Fitting a helical minibinder to a MoaD/ThiS family protein

How can a helix grip a surface that mixes greasy side chains, charges and exposed backbone? Burying hydrophobic groups is favorable, but polar groups that lose their water need new partners. The strands and loops of this target, a MoaD/ThiS family protein from Alphaproteobacteria, pose that problem to a 92-residue minibinder.

Target sequence: MAQEREVTLYGKLADPMGALVRVGGGEHEEPVCAVRARVAALEPRLGELLADPRVRACIDGTMATDGALVGPGHSVEFIPVVSGG

Starting binder: MERERERERERERRLRVRYIIFQILFAFFDFENGKIDLNEAIKRIKAIIEEPKDLDVFEEAFEIVYDRLSKKAKNKEDLLEFIQAIQKLLNQ

Co-folded model of the target and the binder:
């Protein structure tokens, strides 16, 4: 019934559950922060990684803030910051 | 089954290329916005190259980033500085 939203997790964000996950809410327009919260709830280690405010989001390849709206059927990508050493 | 495994390998490669594209873009924009200096931006890029052991993946990503940044960068002097530093890194 409810459509899922596809989420791509890059780098170390993929370690707990893999690079592709699906969450609820895909039939609605919603802010990125709602998608982030749903993905974080899937697994405690993923939640700890996503809590880092330096983890960035993209909607269909375009950088987005947590307040940006993702439309029905669109995907979200989360990208961690890389430490320069 | 052979087709399935090949499609999966190609998808993994595209994800790695896309990941590297994002990281180069983020490093440049953080540098352009004054959040990090050039040395820190280049350290991030060097770390990406060492993490993925696949230099051709990085070179494909860099070509795409260069095209995007030539259109989107607000400060052409920052872009030139950044590109020259990456090219120096790649030439070793």
């Amino acid at each position: 019934m409810a459509q899922e939203r596809e989420v791509t997790l890059y780098g170390k964000l993929a370690d707990p559950m893999g690079a592709l996950v699906r969450v609820g809410g895909g039939e609605h327009e919603e802010p990125v922060c709602a998608v982030r919260a749903r993905v974080a709830a899937l697994e405690p280690r993923l939640g700890e990684l996503l809590a880092d405010p330096r983890v960035r989001a993209c909607i269909d390849g375009t950088m987005a803030t947590d307040g940006a709206l993702v439309g029905p059927g669109h995907s979200v990508e989360f990208i961690p910051v890389v430490s320069g050493g | 089954m052979e087709r399935e495994r090949e499609r999966e390998r190609e998808r993994e490669r595209r994800l790695r290329v896309r990941y590297i594209i994002f990281q180069i873009l983020f490093a440049f924009f953080d540098f352009e916005n004054g959040k990090i200096d050039l040395n820190e931006a280049i350290k991030r890029i060097k770390a990406i190259i060492e993490e993925p052991k696949d230099l051709d993946v990085f070179e494909e990503a860099f070509e795409i980033v260069y095209d995007r940044l030539s259109k989107k960068a607000k400060n052409k002097e920052d872009l030139l500085e950044f590109i020259q530093a990456i090219q120096k890194l790649l030439n070793q």

All structures here, and all verdicts on whether binding rises, falls or holds, come from computation rather than measurement. Each round makes replacements in the reference, the best binder so far, which carries forward unchanged unless a new one is named.

Problem, round 1. Binder F22, on helix 1, lies against target Y10, C58, G61, E77 and I79. What does F22R do?

Solution. It is predicted to be damaging, and no reliable pose emerges. Arginine could pair with target E77, but probably suits the hydrophobic neighbors poorly.

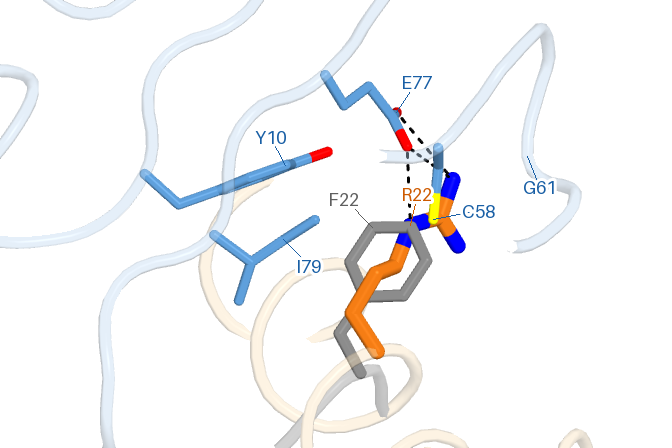
F22R near target Y10, C58, E77 and I79, with the old side chain gray, the new one orange and target residues blue. Here and below, any dashes link polar atoms that lie close in one sampled model; the text counts only contacts that most of the models share.

Problem, round 2. Binder L15, on helix 1, touches target Y10. How does L15I fare?

Solution. It is predicted to be tolerated. Isoleucine keeps that contact and reaches target A19 and L20, apparently without net benefit.

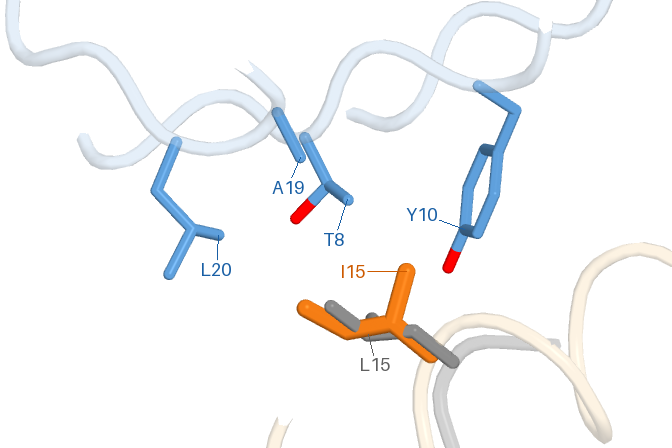
L15I near target Y10, A19 and L20.

Problem, round 3. Binder L15 touches target Y10, while binder D30 forms a salt bridge with target R56. Binder R44, on helix 2, puts a like charge near that arginine. What follows from L15V+D30G+R44Y?

Solution. The variant is expected to be a far weaker binder and cannot be placed with confidence. Losing the salt bridge and putting flexible glycine in a helix may contribute, but no replacement is isolated.

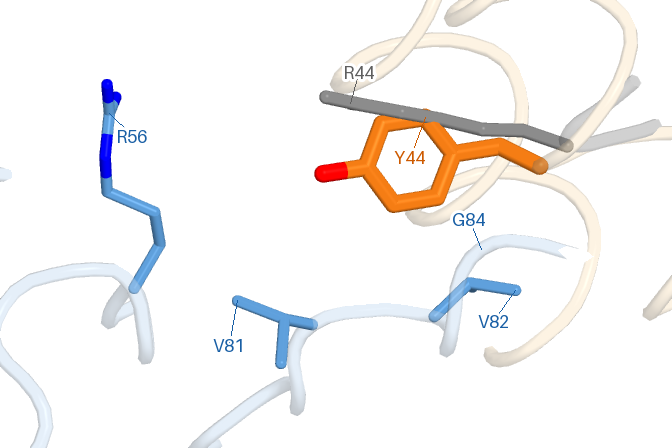
R44Y near target R56, V81, V82 and G84.

Problem, round 4. Binder Q23, on helix 1, hydrogen-bonds to the backbone of target P80 and rests on V82. What about Q23N?

Solution. It is expected to enhance affinity and becomes the reference. Asparagine keeps those contacts and adds a backbone hydrogen bond to target V82, while binder F26 gains target V81. The shorter amide seems to fit this backbone better.

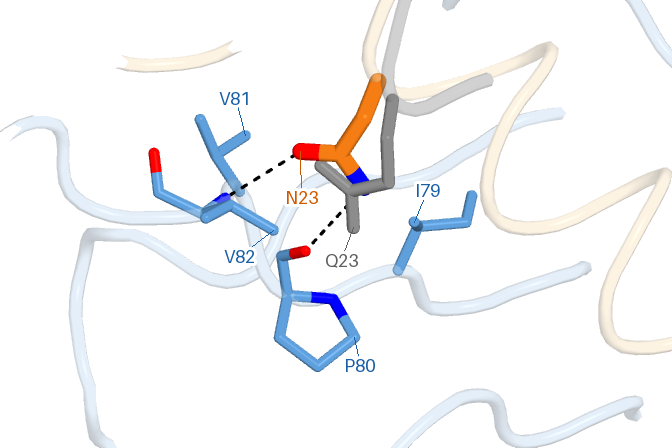
Q23N near target P80, V81 and V82.

Problem, round 5. Binder Y19, on helix 1, covers target Y10, G11, I79 and P80. What does Y19N do?

Solution. It is predicted to impair binding severely. Asparagine touches target Y10 and V82 and hydrogen-bonds to the P80 backbone, but leaves G11 and I79. Binder F22 also loses target Y10 and E77, and binder F26 loses target V81. A hydrogen bond apparently cannot replace the ring's broad surface.

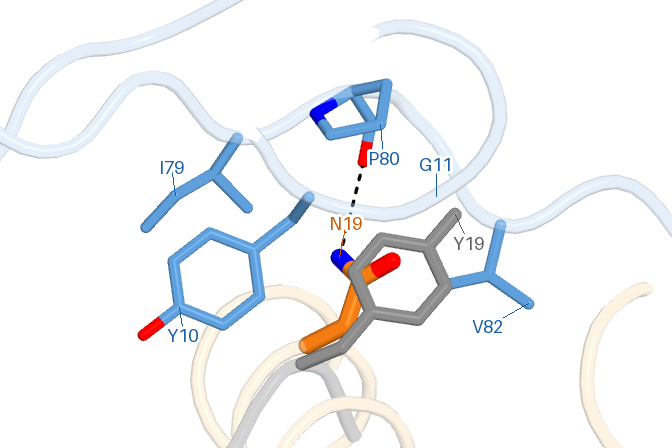
Y19N near target Y10, G11, I79 and P80.

Problem, round 6. Binder R11, on helix 1, only grazes target L20. How does R11K compare?

Solution. Predicted binding is about the same. Lysine keeps the charge and the glancing contact, as might suit a peripheral position.

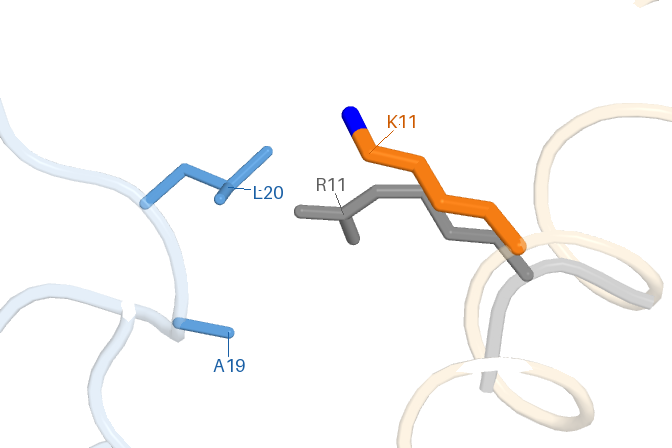
R11K near target A19 and L20.

Problem, round 7. Binder F22 sits among target Y10, C58, G61, E77 and I79. What happens with F22Y?

Solution. It is predicted to be advantageous and joins N23 in the new reference. The ring keeps all but the G61 contact, and its hydroxyl hydrogen-bonds to target E77. Tyrosine probably satisfies the carboxylate while preserving aromatic packing, which arginine cannot supply.

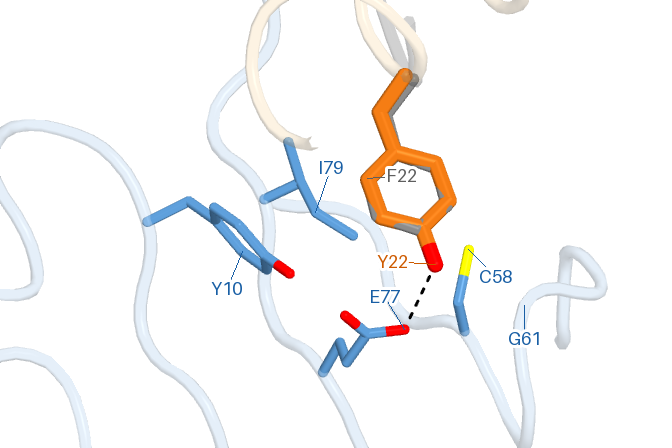
F22Y near target Y10, C58, E77 and I79.

Problem, round 8. Binder Y19 covers target Y10, G11, I79 and P80. Binder I21 has no lasting target contact, and A47, on helix 2, brushes target V82 and S83. What of Y19N+I21A+A47I?

Solution. The combination underperforms in silico. N19 contacts the target as in round 5, while A21 and I47 hold no contact. Binder N23 gains target V81, but binder F26 and R44 lose it, and K43 leaves target G84. The missing ring is a likely cause, given round 5.

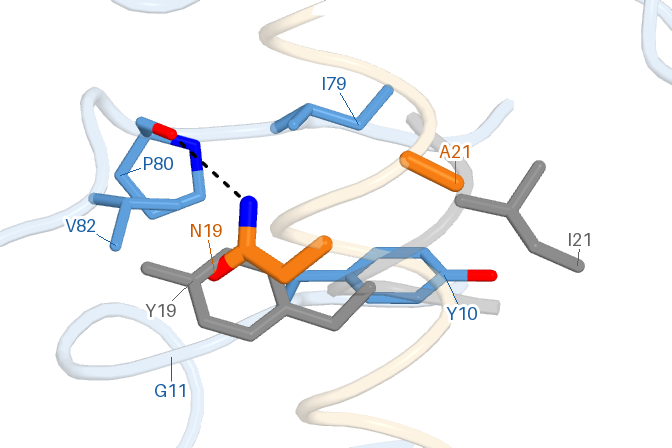
Y19N+I21A near target Y10, G11, I79 and P80.

Problem, round 9. On helix 1, binder R18 packs and hydrogen-bonds with target Y10 and pairs with E77. Binder Y22 also bonds to target E77, and binder F29 touches target M63. How does R18Y+Y22M+F29Y fare?

Solution. It is expected to reduce affinity sharply. Y18 meets target Y10, G61 and I79, M22 retains only I79, and Y29 stays on M63. Both polar links to target E77 vanish, a plausible cost, though the blame cannot be divided.

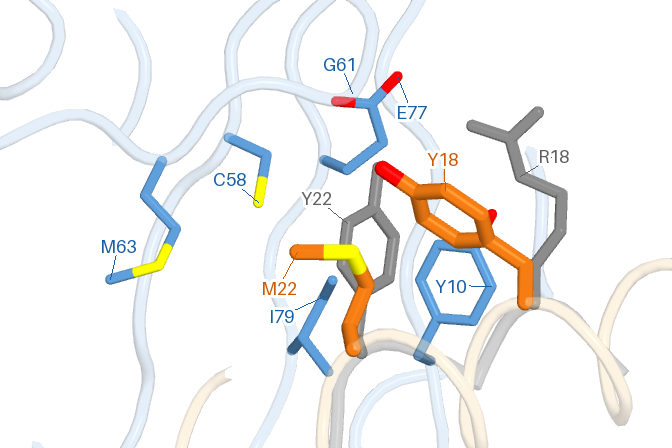
R18Y+Y22M near target Y10, C58, E77 and I79.

Problem, round 10. Binder R18 engages target Y10 and E77. What does R18K do alone?

Solution. It is predicted to be tolerated. Lysine drops the hydrogen bond to target Y10 but keeps the packing and the salt bridge, suggesting that a long cationic side chain suffices.

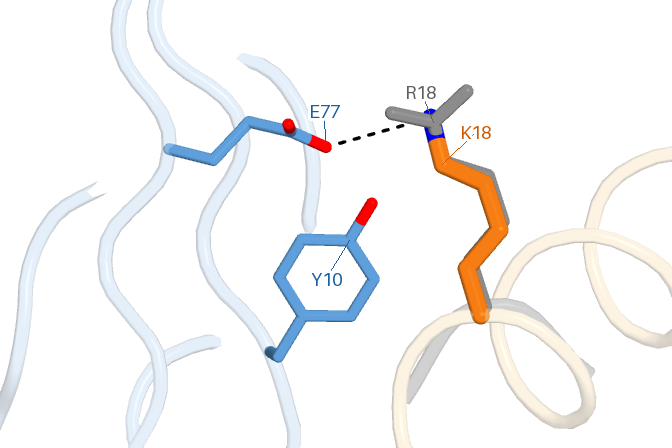
R18K near target Y10 and E77.

Problem, round 11. Binder F29 touches target M63, binder D30 pairs with target R56, and binder K43, on helix 2, rests on target G84. What follows from F29Y+D30A+K43Y?

Solution. A far weaker binder is expected. Both tyrosines keep their predecessors' contacts, and binder R44 no longer sits near target R56. A30 loses the salt bridge, which makes it a suspect, though it is not tested alone.

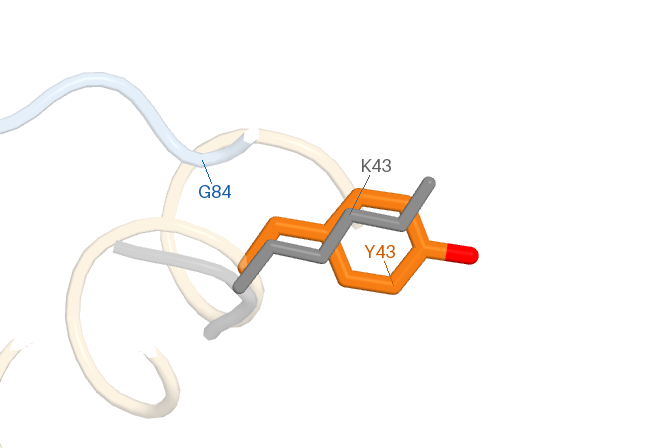
K43Y near target G84.

Problem, round 12. Binder E51, on helix 2, has no persistent target contact. What about E51Y?

Solution. Predicted affinity is essentially unchanged, probably because tyrosine finds no steady partner either.

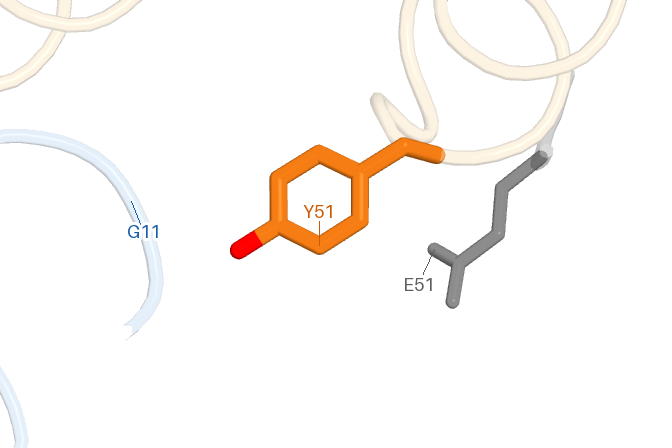
E51Y near target G11, with the old binder laid onto the new pose.

Problem, round 13. Binder Y19 covers target Y10, G11, I79 and P80. What does Y19N alone do now that Y22 is present?

Solution. Again it is predicted to be very damaging. Asparagine touches only target Y10, and binder F26, K43 and R44 lose contacts with the target's V81 or G84. The ring may help seat the whole interface.

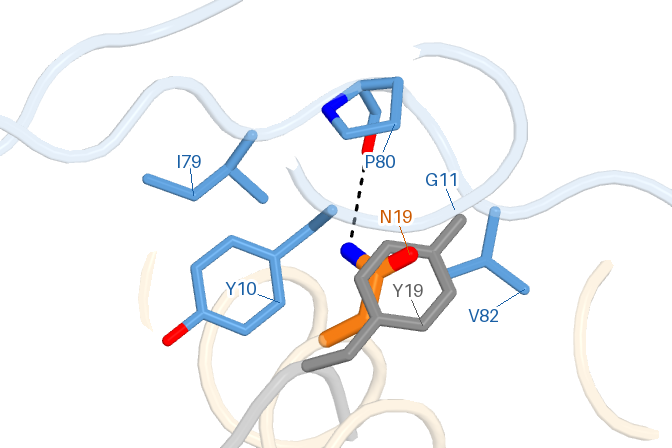
Y19N near target Y10, G11, I79 and P80.

Problem, round 14. Binder Y19 covers that same patch, and binder F26, on helix 1, lies on target R56, M63, I79 and V81. Binder R68, on helix 3, makes no regular contact. How does Y19F+F26N+R68N compare?

Solution. It underperforms heavily in silico, with no trustworthy pose. A small polar residue at 26 seems the likeliest liability, but the replacements are not separated.

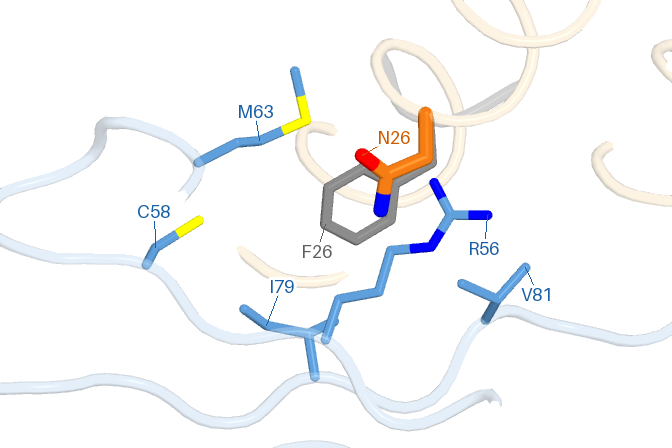
F26N near target R56, M63, I79 and V81, with the variant laid onto the earlier design's pose.

Problem, round 15. Binder K43 rests on target G84. What does K43L do?

Solution. It is predicted to be tolerated. Leucine keeps the contact, and binder R44 gains target V82. Charge at 43 appears dispensable.

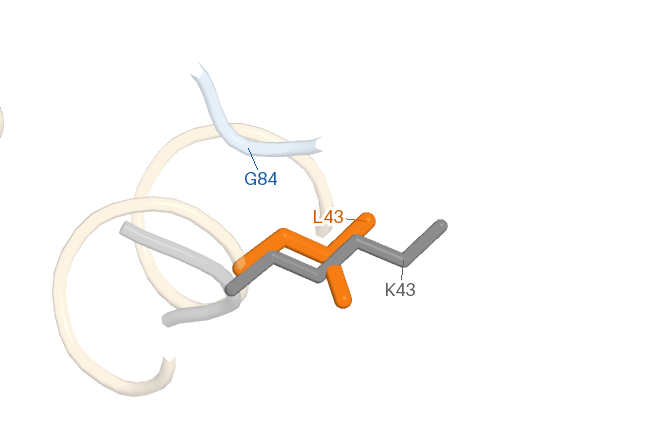
K43L near target G84.

Problem, round 16. Binder F26 spans target R56, M63, I79 and V81. What happens with F26L?

Solution. It is expected to reduce affinity greatly. Leucine keeps only target R56 and M63. Binder Y22 gains target M63, but binder F29 loses it, and binder L15 leaves target Y10. Hydrophobicity alone seems insufficient without the ring's reach.

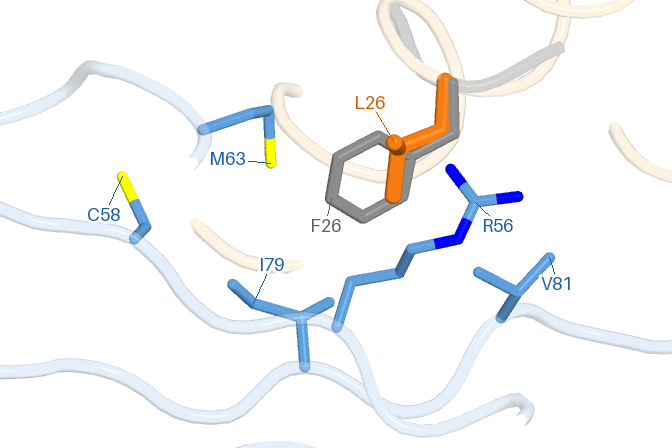
F26L near target R56, M63, I79 and V81.

Problem, round 17. Binder Y19 covers target Y10, G11, I79 and P80, binder K43 rests on target G84, and binder E51 has no steady partner. What of Y19F+K43R+E51Y?

Solution. The variant is predicted to improve binding and becomes the reference. F19 keeps the tyrosine's contacts and adds target V82, R43 only skims G84, and Y51 stays unengaged. Better hydrophobic packing at 19 is plausible, but no single replacement can take the credit.

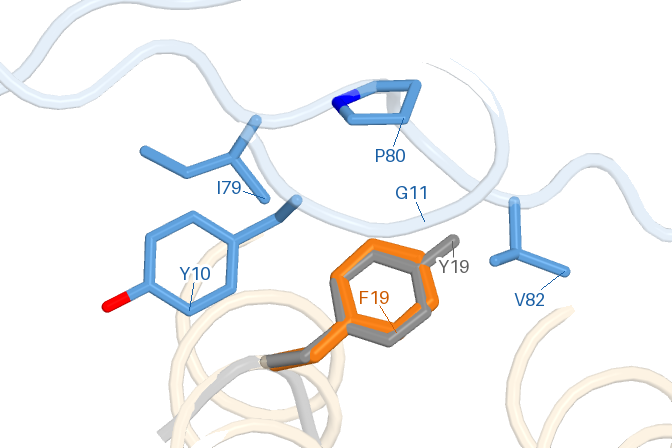
Y19F near target Y10, G11, I79, P80 and V82.

The best design overall carries Y19F+F22Y+Q23N+K43R+E51Y. It far outperforms the start in silico, and its interface is modelled with confidence.

Final binder: MERERERERERERRLRVRFIIYNILFAFFDFENGKIDLNEAIRRIKAIIEYPKDLDVFEEAFEIVYDRLSKKAKNKEDLLEFIQAIQKLLNQ

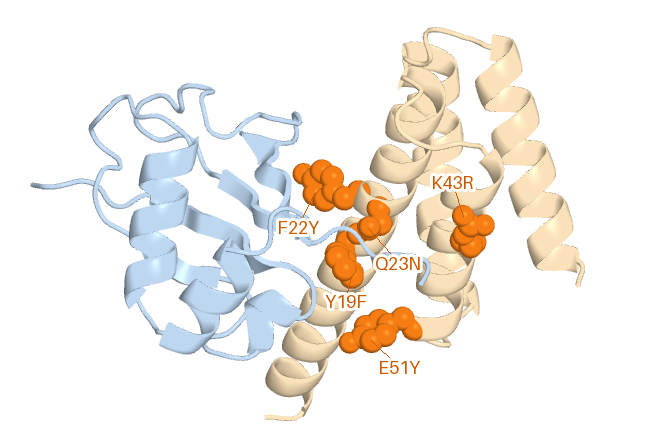
The whole final complex, with the target pale blue, the binder pale orange and side chains that differ from the start as orange spheres.

What does this target want? The predictions favor aromatic rings along binder helix 1: one at 19 over target Y10, G11, I79 and P80, tyrosine at 22 bonding to target E77, and phenylalanine at 26 reaching target M63, I79 and V81. They favor asparagine at 23 for the target's P80 and V82 backbone, and accept arginine or lysine at 18 opposite target E77. Keeping binder D30 opposite target R56 looks prudent, although that evidence comes only from combined replacements. Binder positions 11, 15, 43 and 51 tolerate the single replacements tried. The predictions argue against trading the central rings for smaller or charged side chains, even when a new hydrogen bond is on offer.